Mutations at the interface of a nanobody and a Leptospira thioesterase domain-containing protein

The target was a thioesterase domain-containing protein from Leptospira, or possibly one domain of it.

Target sequence: MPEANTQEFAEYFQEQDRFSHKIGYKILSVSPGKSEYEISVDDTFFNPVKIVHGGALFSAMDSSAGAAMAAWIRSSGLKYKFMATASAEIKYRKSVTKGKIRIQSEITNQKRSIVKLHSQAFDEEKNLVAELFSTWVVKLEN

Starting nanobody, numbered sequentially: QVQLVESGGGLVQVGGSLRLSCVVSGSDFNNYNVGWYRQAPGKRREMVADISARGRIKYAGSVKGRFTISRDNAKKTSYLQMNNVKPEDTGVYYCRLFGIQEYWGQGTQVTVSS

A model of the two together, with the target as the first chain:
Amino acid sequence: MPEANTQEFAEYFQEQDRFSHKIGYKILSVSPGKSEYEISVDDTFFNPVKIVHGGALFSAMDSSAGAAMAAWIRSSGLKYKFMATASAEIKYRKSVTKGKIRIQSEITNQKRSIVKLHSQAFDEEKNLVAELFSTWVVKLEN
Amino acid sequence: QVQLVESGGGLVQVGGSLRLSCVVSGSDFNNYNVGWYRQAPGKRREMVADISARGRIKYAGSVKGRFTISRDNAKKTSYLQMNNVKPEDTGVYYCRLFGIQEYWGQGTQVTVSS
Repeated sequence: MPEANTQEFAEYFQEQDRFSHKIGYKILSVSPGKSEYEISVDDTFFNPVKIVHGGALFSAMDSSAGAAMAAWIRSSGLKYKFMATASAEIKYRKSVTKGKIRIQSEITNQKRSIVKLHSQAFDEEKNLVAELFSTWVVKLEN
Repeated sequence: QVQLVESGGGLVQVGGSLRLSCVVSGSDFNNYNVGWYRQAPGKRREMVADISARGRIKYAGSVKGRFTISRDNAKKTSYLQMNNVKPEDTGVYYCRLFGIQEYWGQGTQVTVSS
């Protein structure tokens, strides 16, 4: 088993990420440097023109990136003082009106206190509907 | 700096009871889950019980019905009440504070004698 237990982290985020309860995305798995989240679309996700709100996608994808990074840090044995998104660019590729959206995040580059992540969202037909390129800052305890 | 100090270990007769405490300093205890783990000589460290920040509890099958985990957030303390102890409960008991990051205590010895 990976040092960061996927079920342990998923349960932690499901309980403690109060924002996930407000937005409605679900945490499926978290492992070092990778995560998988899901949105089951209903009309509470819609913008006024009846497609999934870009903000809901961003929120889920940003949280998914953070979870992947958090698990990676714990697997390294390091302790952090601070971690946060420094910048992010989202590209919306396709609208979604129903079904499930699967979100996957992965660390793509790490250099000291800077970690870059790539998050992708797919519909049930595996079409890319959005992607997020994010940069995170991590300050470690010494 | 986060510190976890276990206490309450010692010698206890088979069938007896013992209460372990884990006092936490240097953290926001309320945002962490707390676990109790044990390690017998020659064996791997195993989960005994945990209690989440919001009160959700899990037990290992071998202790269910005999042990009770609790937490007092005002005192930054977790308790493990061990009832009807068995020889196989012998080991070093460790407190674990976990969430995004994790911390371990130094452990307290529990020895069950016949």

All structures and binding effects described here were predicted by computation rather than measured.

The first step combined N31M in CDR1 with Q101N in CDR3. The nanobody's N31 had made a backbone hydrogen bond to target Q16, while Q101 lay against target Y80 and hydrogen-bonded to its backbone. The modelled interface improved, and this design became the incumbent, the one on which further mutations were made. M31 directed its backbone bond to target Y12, and the shorter N101 kept both Y80 interactions while adding contact with K79. Nanobody Y103 also gained a hydrogen bond to target E141. Neither mutation could be credited alone.

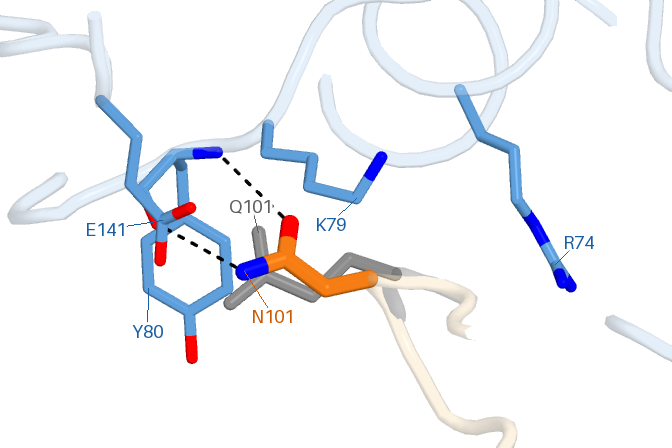
Q101N beside target K79 and Y80, with the old side chain in gray, the new one in orange and target residues in blue. These views use one predicted model apiece and draw its polar contacts as dashes; the description keeps to bonds found in a majority of the models.

N101E replaced the amide that rested against target K79 and Y80 with a carboxylate. This was predicted to weaken binding greatly. E101 retained those contacts but sat near target E141, whose hydrogen bond to nanobody Y103 disappeared. Repulsion between the two acids was a likely cause.

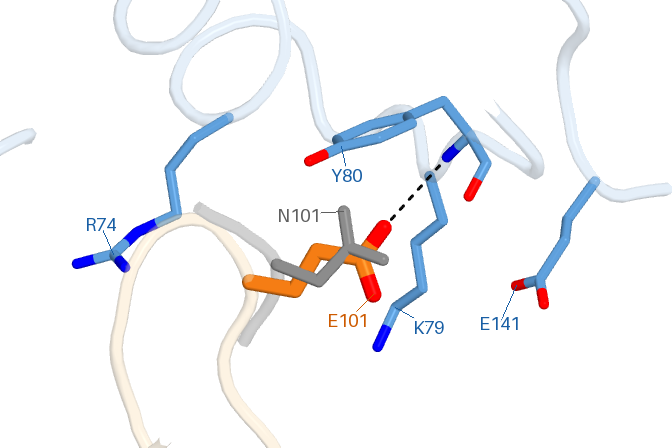
N101E with target R74, K79, Y80 and E141.

F98S removed a CDR3 aromatic ring that leaned on target E8. The variant was expected to be a weaker binder. Serine formed hydrogen bonds to target E8 and R74, but these apparently did not make up for the broad surface of the ring.

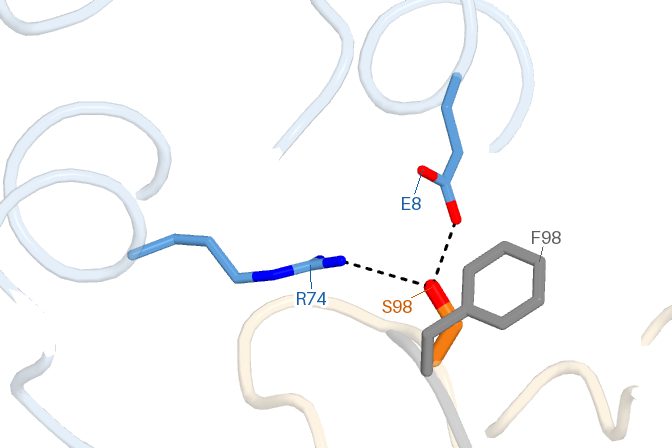
F98S with target E8 and R74.

I100E altered a CDR3 residue nestled among target F13, A70, Y80 and M83. The modelled interface deteriorated sharply. Of those partners, glutamate kept only Y80, and the neighboring N101 lost its packing against that ring. A charged group, costly to strip of water, probably suited this hydrophobic pocket poorly.

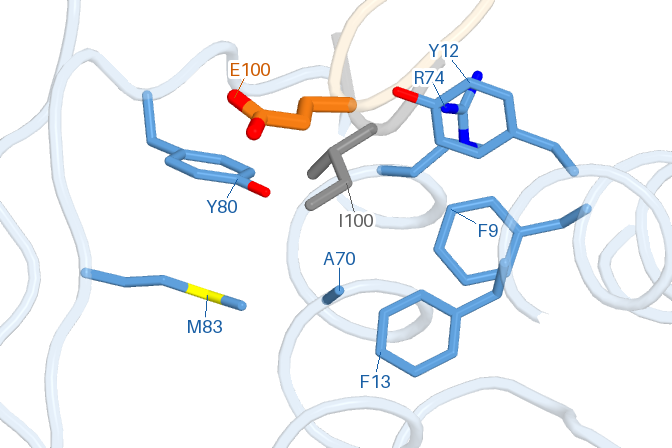
I100E amid target F13, A70, Y80 and M83.

In CDR2, S52E exchanged a small hydrogen-bond partner of target E15 for a longer, acidic residue. A much weaker binder was expected. E52 found no lasting partner, and two salt bridges vanished, from nanobody R56 to target E15 and from nanobody K58 to target E11, although R54 gained one to E15. An acid facing this acidic helix seemed to have disrupted the surrounding charge pairs.

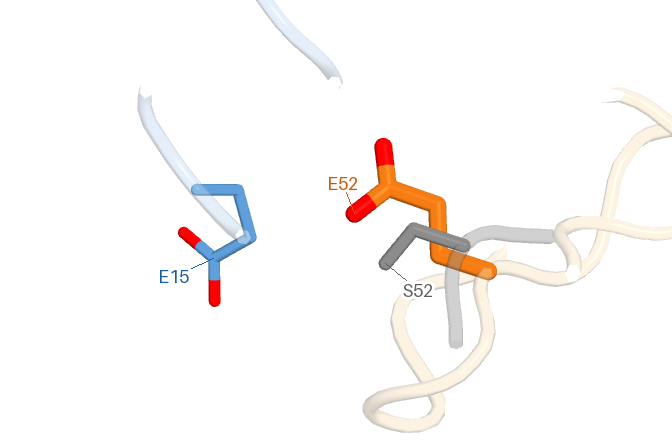
S52E with target E15.

R54E reversed the charge of a CDR2 residue that lay along target E15 and R18, close to the latter's positive charge. The mutation was predicted to weaken binding. E54 kept both contacts and even formed a salt bridge with R18. It also placed an acid beside E15, which may have outweighed the new pairing.

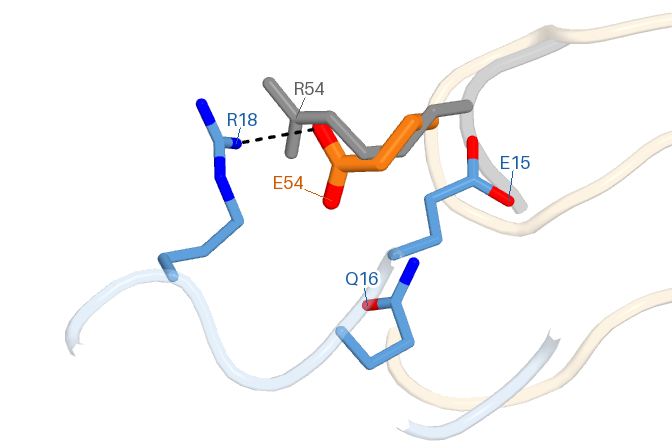
R54E with target E15, Q16 and R18.

K58D reversed another CDR2 charge, that of the lysine paired with target E11. The modelled interface deteriorated severely, and the nanobody could no longer be placed reliably on the target. No new contacts could be assigned, but trading a salt bridge for likely repulsion offered a reasonable explanation.

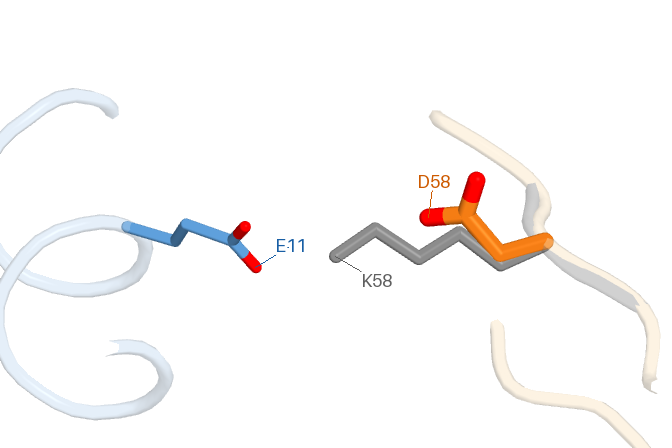
K58D near target E11, with the variant superimposed on the earlier design's pose.

R54Y put an aromatic ring in place of the arginine lying along target E15 and R18. The result was expected to be a stronger binder and became the incumbent. Y54 covered both residues and Q16 as well. A broad, neutral side chain could plausibly span this mixed patch without repelling either charge, which neither arginine nor glutamate could do.

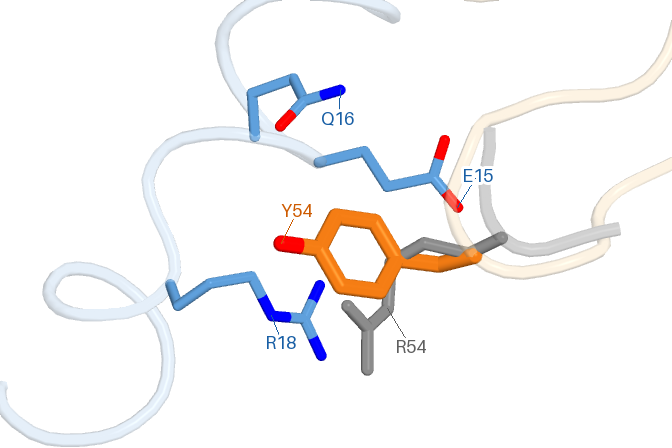
R54Y with target E15, Q16 and R18.

I100M changed the isoleucine that, in this incumbent, touched target F9, A70, I73, Y80 and M83. Predicted binding was essentially unchanged, and isoleucine was retained. Methionine reached all of those residues except I73, while nanobody N30 lost a backbone hydrogen bond to target Q16. The flexible, nonpolar chain apparently filled the pocket about as well.

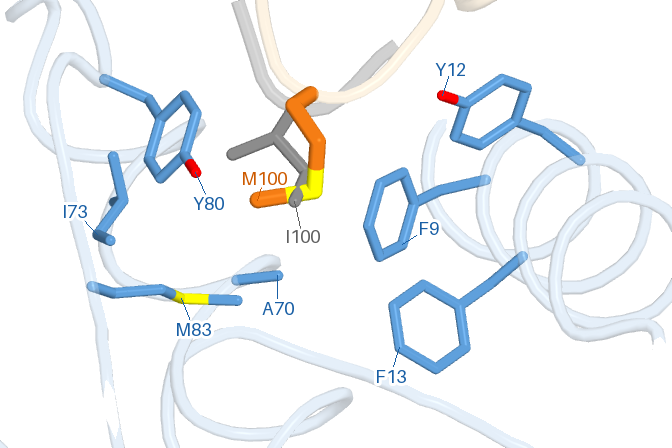
I100M amid target F9, A70, I73, Y80 and M83.

The next step paired N30S with Y54R. In CDR1, N30 had supplied the backbone bond to target Q16, while Y54 covered E15, Q16 and R18. The modelled interface deteriorated. S30 made no consistent contact, and R54 lacked the Q16 contact and again stood near the like charge of R18. This agreed with the earlier preference for tyrosine, leaving the share of N30S unknown.

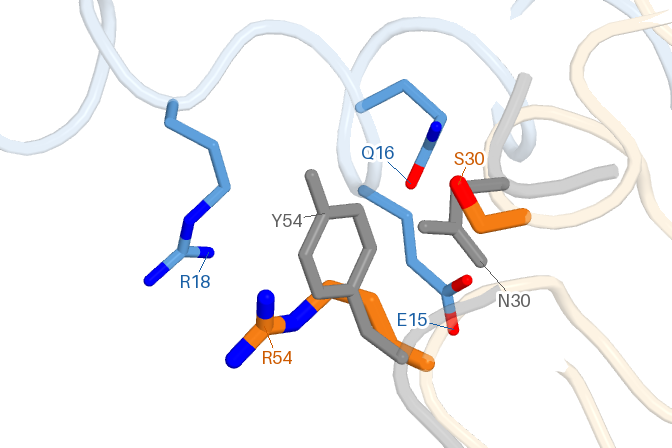
Y54R and N30S with target E15, Q16 and R18.

N30K and F98W were introduced together, altering the asparagine bonded to target Q16 and the ring resting on target E8. The pair was predicted to weaken binding. K30 had no persistent partner. W98 kept E8 and reached target Y12, but nanobody M31 lost its backbone bond to Y12, and I100 exchanged target F9 for Y12. The larger ring may have crowded its neighbors, though the loss at position 30 could equally have been responsible.

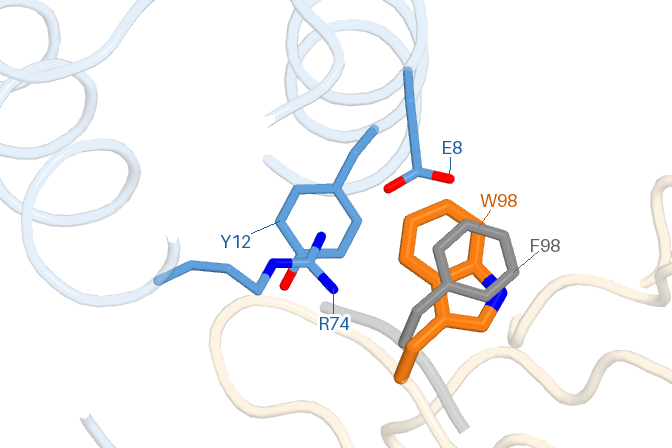
F98W with target E8, Y12 and R74.

Y54L and R56K changed two CDR2 residues at once: the tyrosine spanning target E15, Q16 and R18, and an arginine that formed salt bridges with target E11 and E15. This design was expected to be a weaker binder. L54 contacted only E15, to which it also made a backbone hydrogen bond, and K56 merely grazed E15. Leucine offered less surface than tyrosine, and lysine lacked arginine's broad, forked head, so either could have contributed.

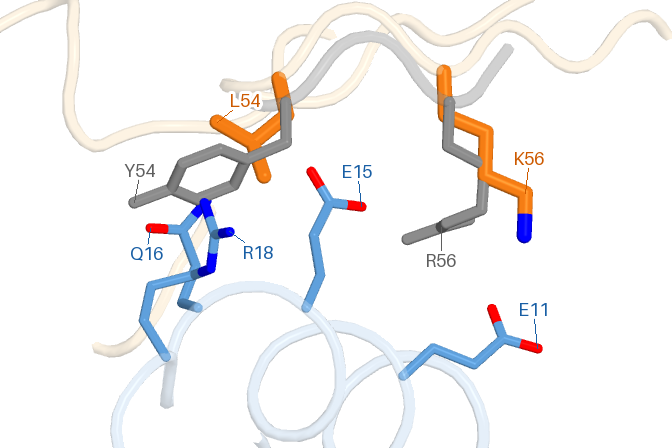
Y54L and R56K with target E11, E15, Q16 and R18.

I57T substituted a smaller, polar residue at a CDR2 position with no sustained target contact. The modelled interface improved, and the variant took over as the incumbent. T57 did not engage the target either, so the contacts did not explain the gain. An indirect effect on neighboring R56 and K58 was conceivable.

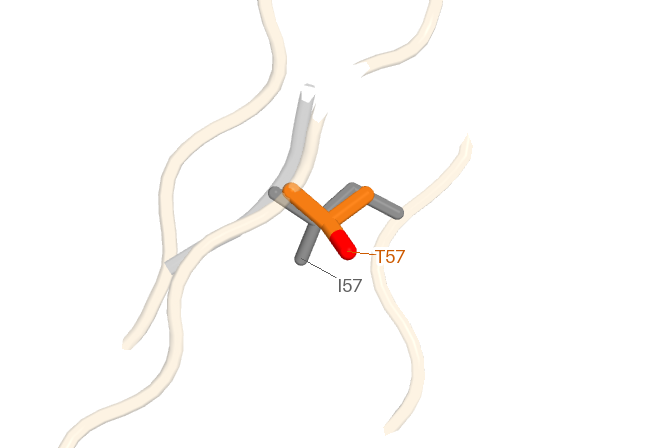
I57T, with no target residue close enough to be drawn.

I100T shortened the side chain held among target F9, A70, I73, Y80 and M83. Weaker binding was predicted. Threonine kept all but F9, and nanobody Y103 gained a hydrogen bond to target E141. Although branched like isoleucine, it probably left the pocket underfilled and brought a hydroxyl into nonpolar surroundings.

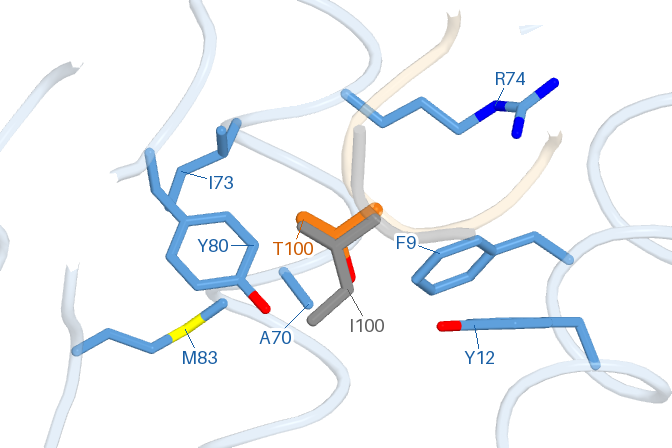
I100T amid target F9, A70, I73, Y80 and M83.

Y103L removed the CDR3 ring that lay against target K79. The variant was expected to be a far weaker binder, and no dependable binding arrangement emerged. Tyrosine may have been needed as a flat surface for the lysine chain or as support for the loop, but the model could not distinguish these roles.

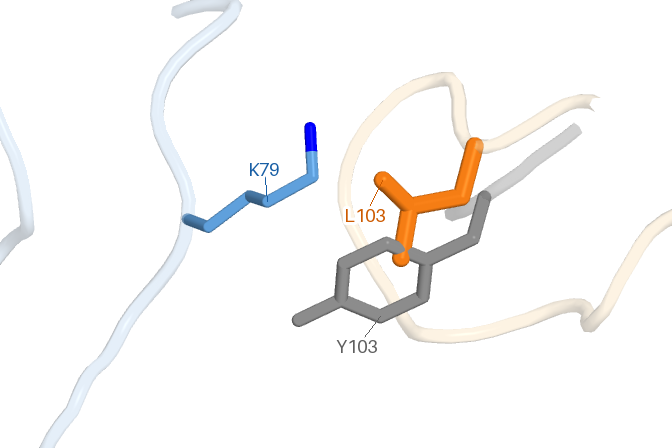
Y103L near target K79, with the variant superimposed on the earlier design's pose.

G99A added a methyl group at a CDR3 position that only brushed target F9, Y12 and R74. The modelled interface deteriorated greatly. A99 pressed against Y12 and made a backbone hydrogen bond to R74, but CDR1 rearranged: N30 lost its bond to target Q16, and M31 switched from Y12 to Q16. Glycine probably allowed a close approach or a backbone shape that alanine could not match.

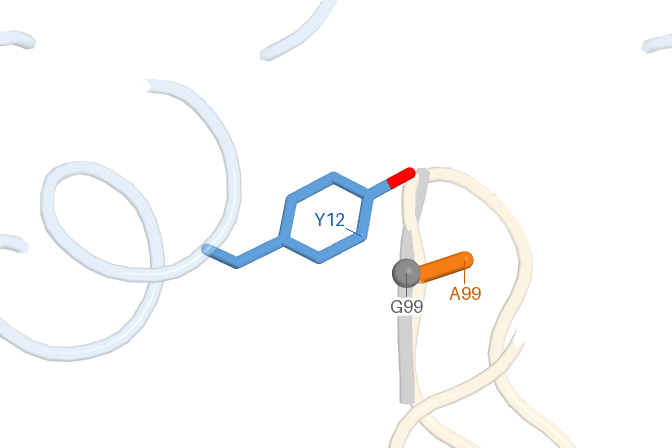
G99A with target Y12.

I100L moved the branch point of the side chain seated among target F9, A70, I73, Y80 and M83. The change was predicted to weaken binding. Leucine kept F9 and Y80 but traded A70, I73 and M83 for Y12 and F13, and nanobody E102 lost its salt bridge to target R74. Since methionine had been tolerated, the pocket appeared to select for shape as well as hydrophobicity.

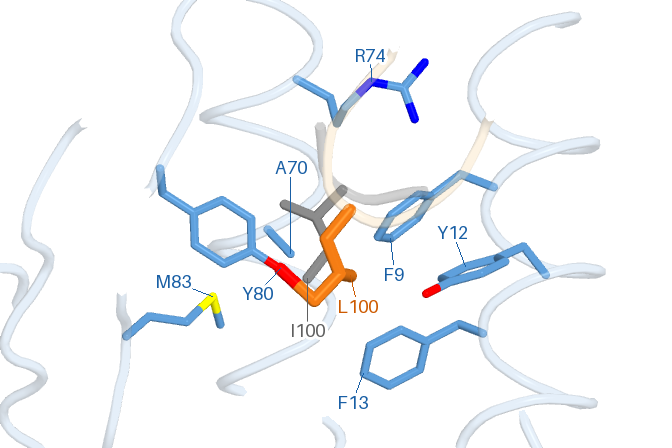
I100L amid target F9, Y12, F13, A70, Y80 and M83.

The best design overall carried N31M, R54Y, I57T and Q101N. Its interface was modelled with confidence, and it was expected to be a much stronger binder than the starting nanobody.

Final sequence: QVQLVESGGGLVQVGGSLRLSCVVSGSDFNMYNVGWYRQAPGKRREMVADISAYGRTKYAGSVKGRFTISRDNAKKTSYLQMNNVKPEDTGVYYCRLFGINEYWGQGTQVTVSS

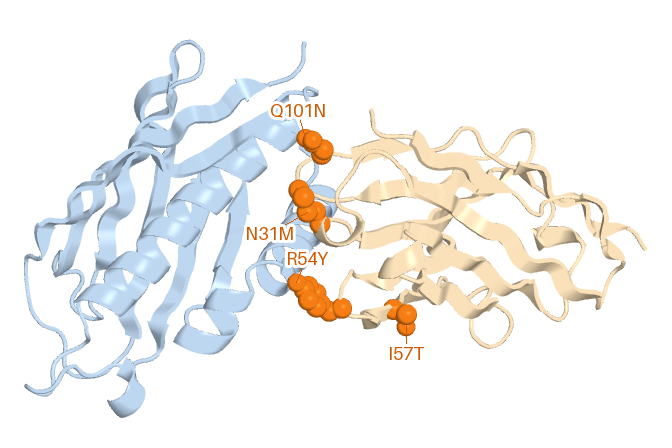
The whole final complex, with the target in pale blue, the nanobody in pale orange and side chains that differ from the start as orange spheres.

Taken together, the predictions favored a nonpolar anchor at nanobody position 100, either isoleucine or methionine, in the pocket lined by target F9, A70, I73, Y80 and M83. Around it they favored phenylalanine at 98 over target E8, glycine at 99, a neutral amide at 101 beside target K79 and Y80, and tyrosine at 103 against K79. Nanobody R96 and E102 formed salt bridges with target E8 and R74, respectively, and N30 and M31 made backbone bonds to target Q16 and Y12, though none of these four was tested alone.

Along the target's acidic helix, the predictions favored a small hydrogen-bonding residue at nanobody position 52 and positive charges at 56 and 58, facing E15 and E11. The mixed patch of target E15, Q16 and R18 was best served by a neutral aromatic at 54, and threonine was preferred at 57 without touching the target. The models disfavored acids at 52, 54, 58, 100 and 101, an added methyl at 99, threonine or leucine at 100, and loss of the rings at 98 and 103. A new hydrogen bond or salt bridge did not ensure better predicted binding when it came with lost packing or a nearby like charge.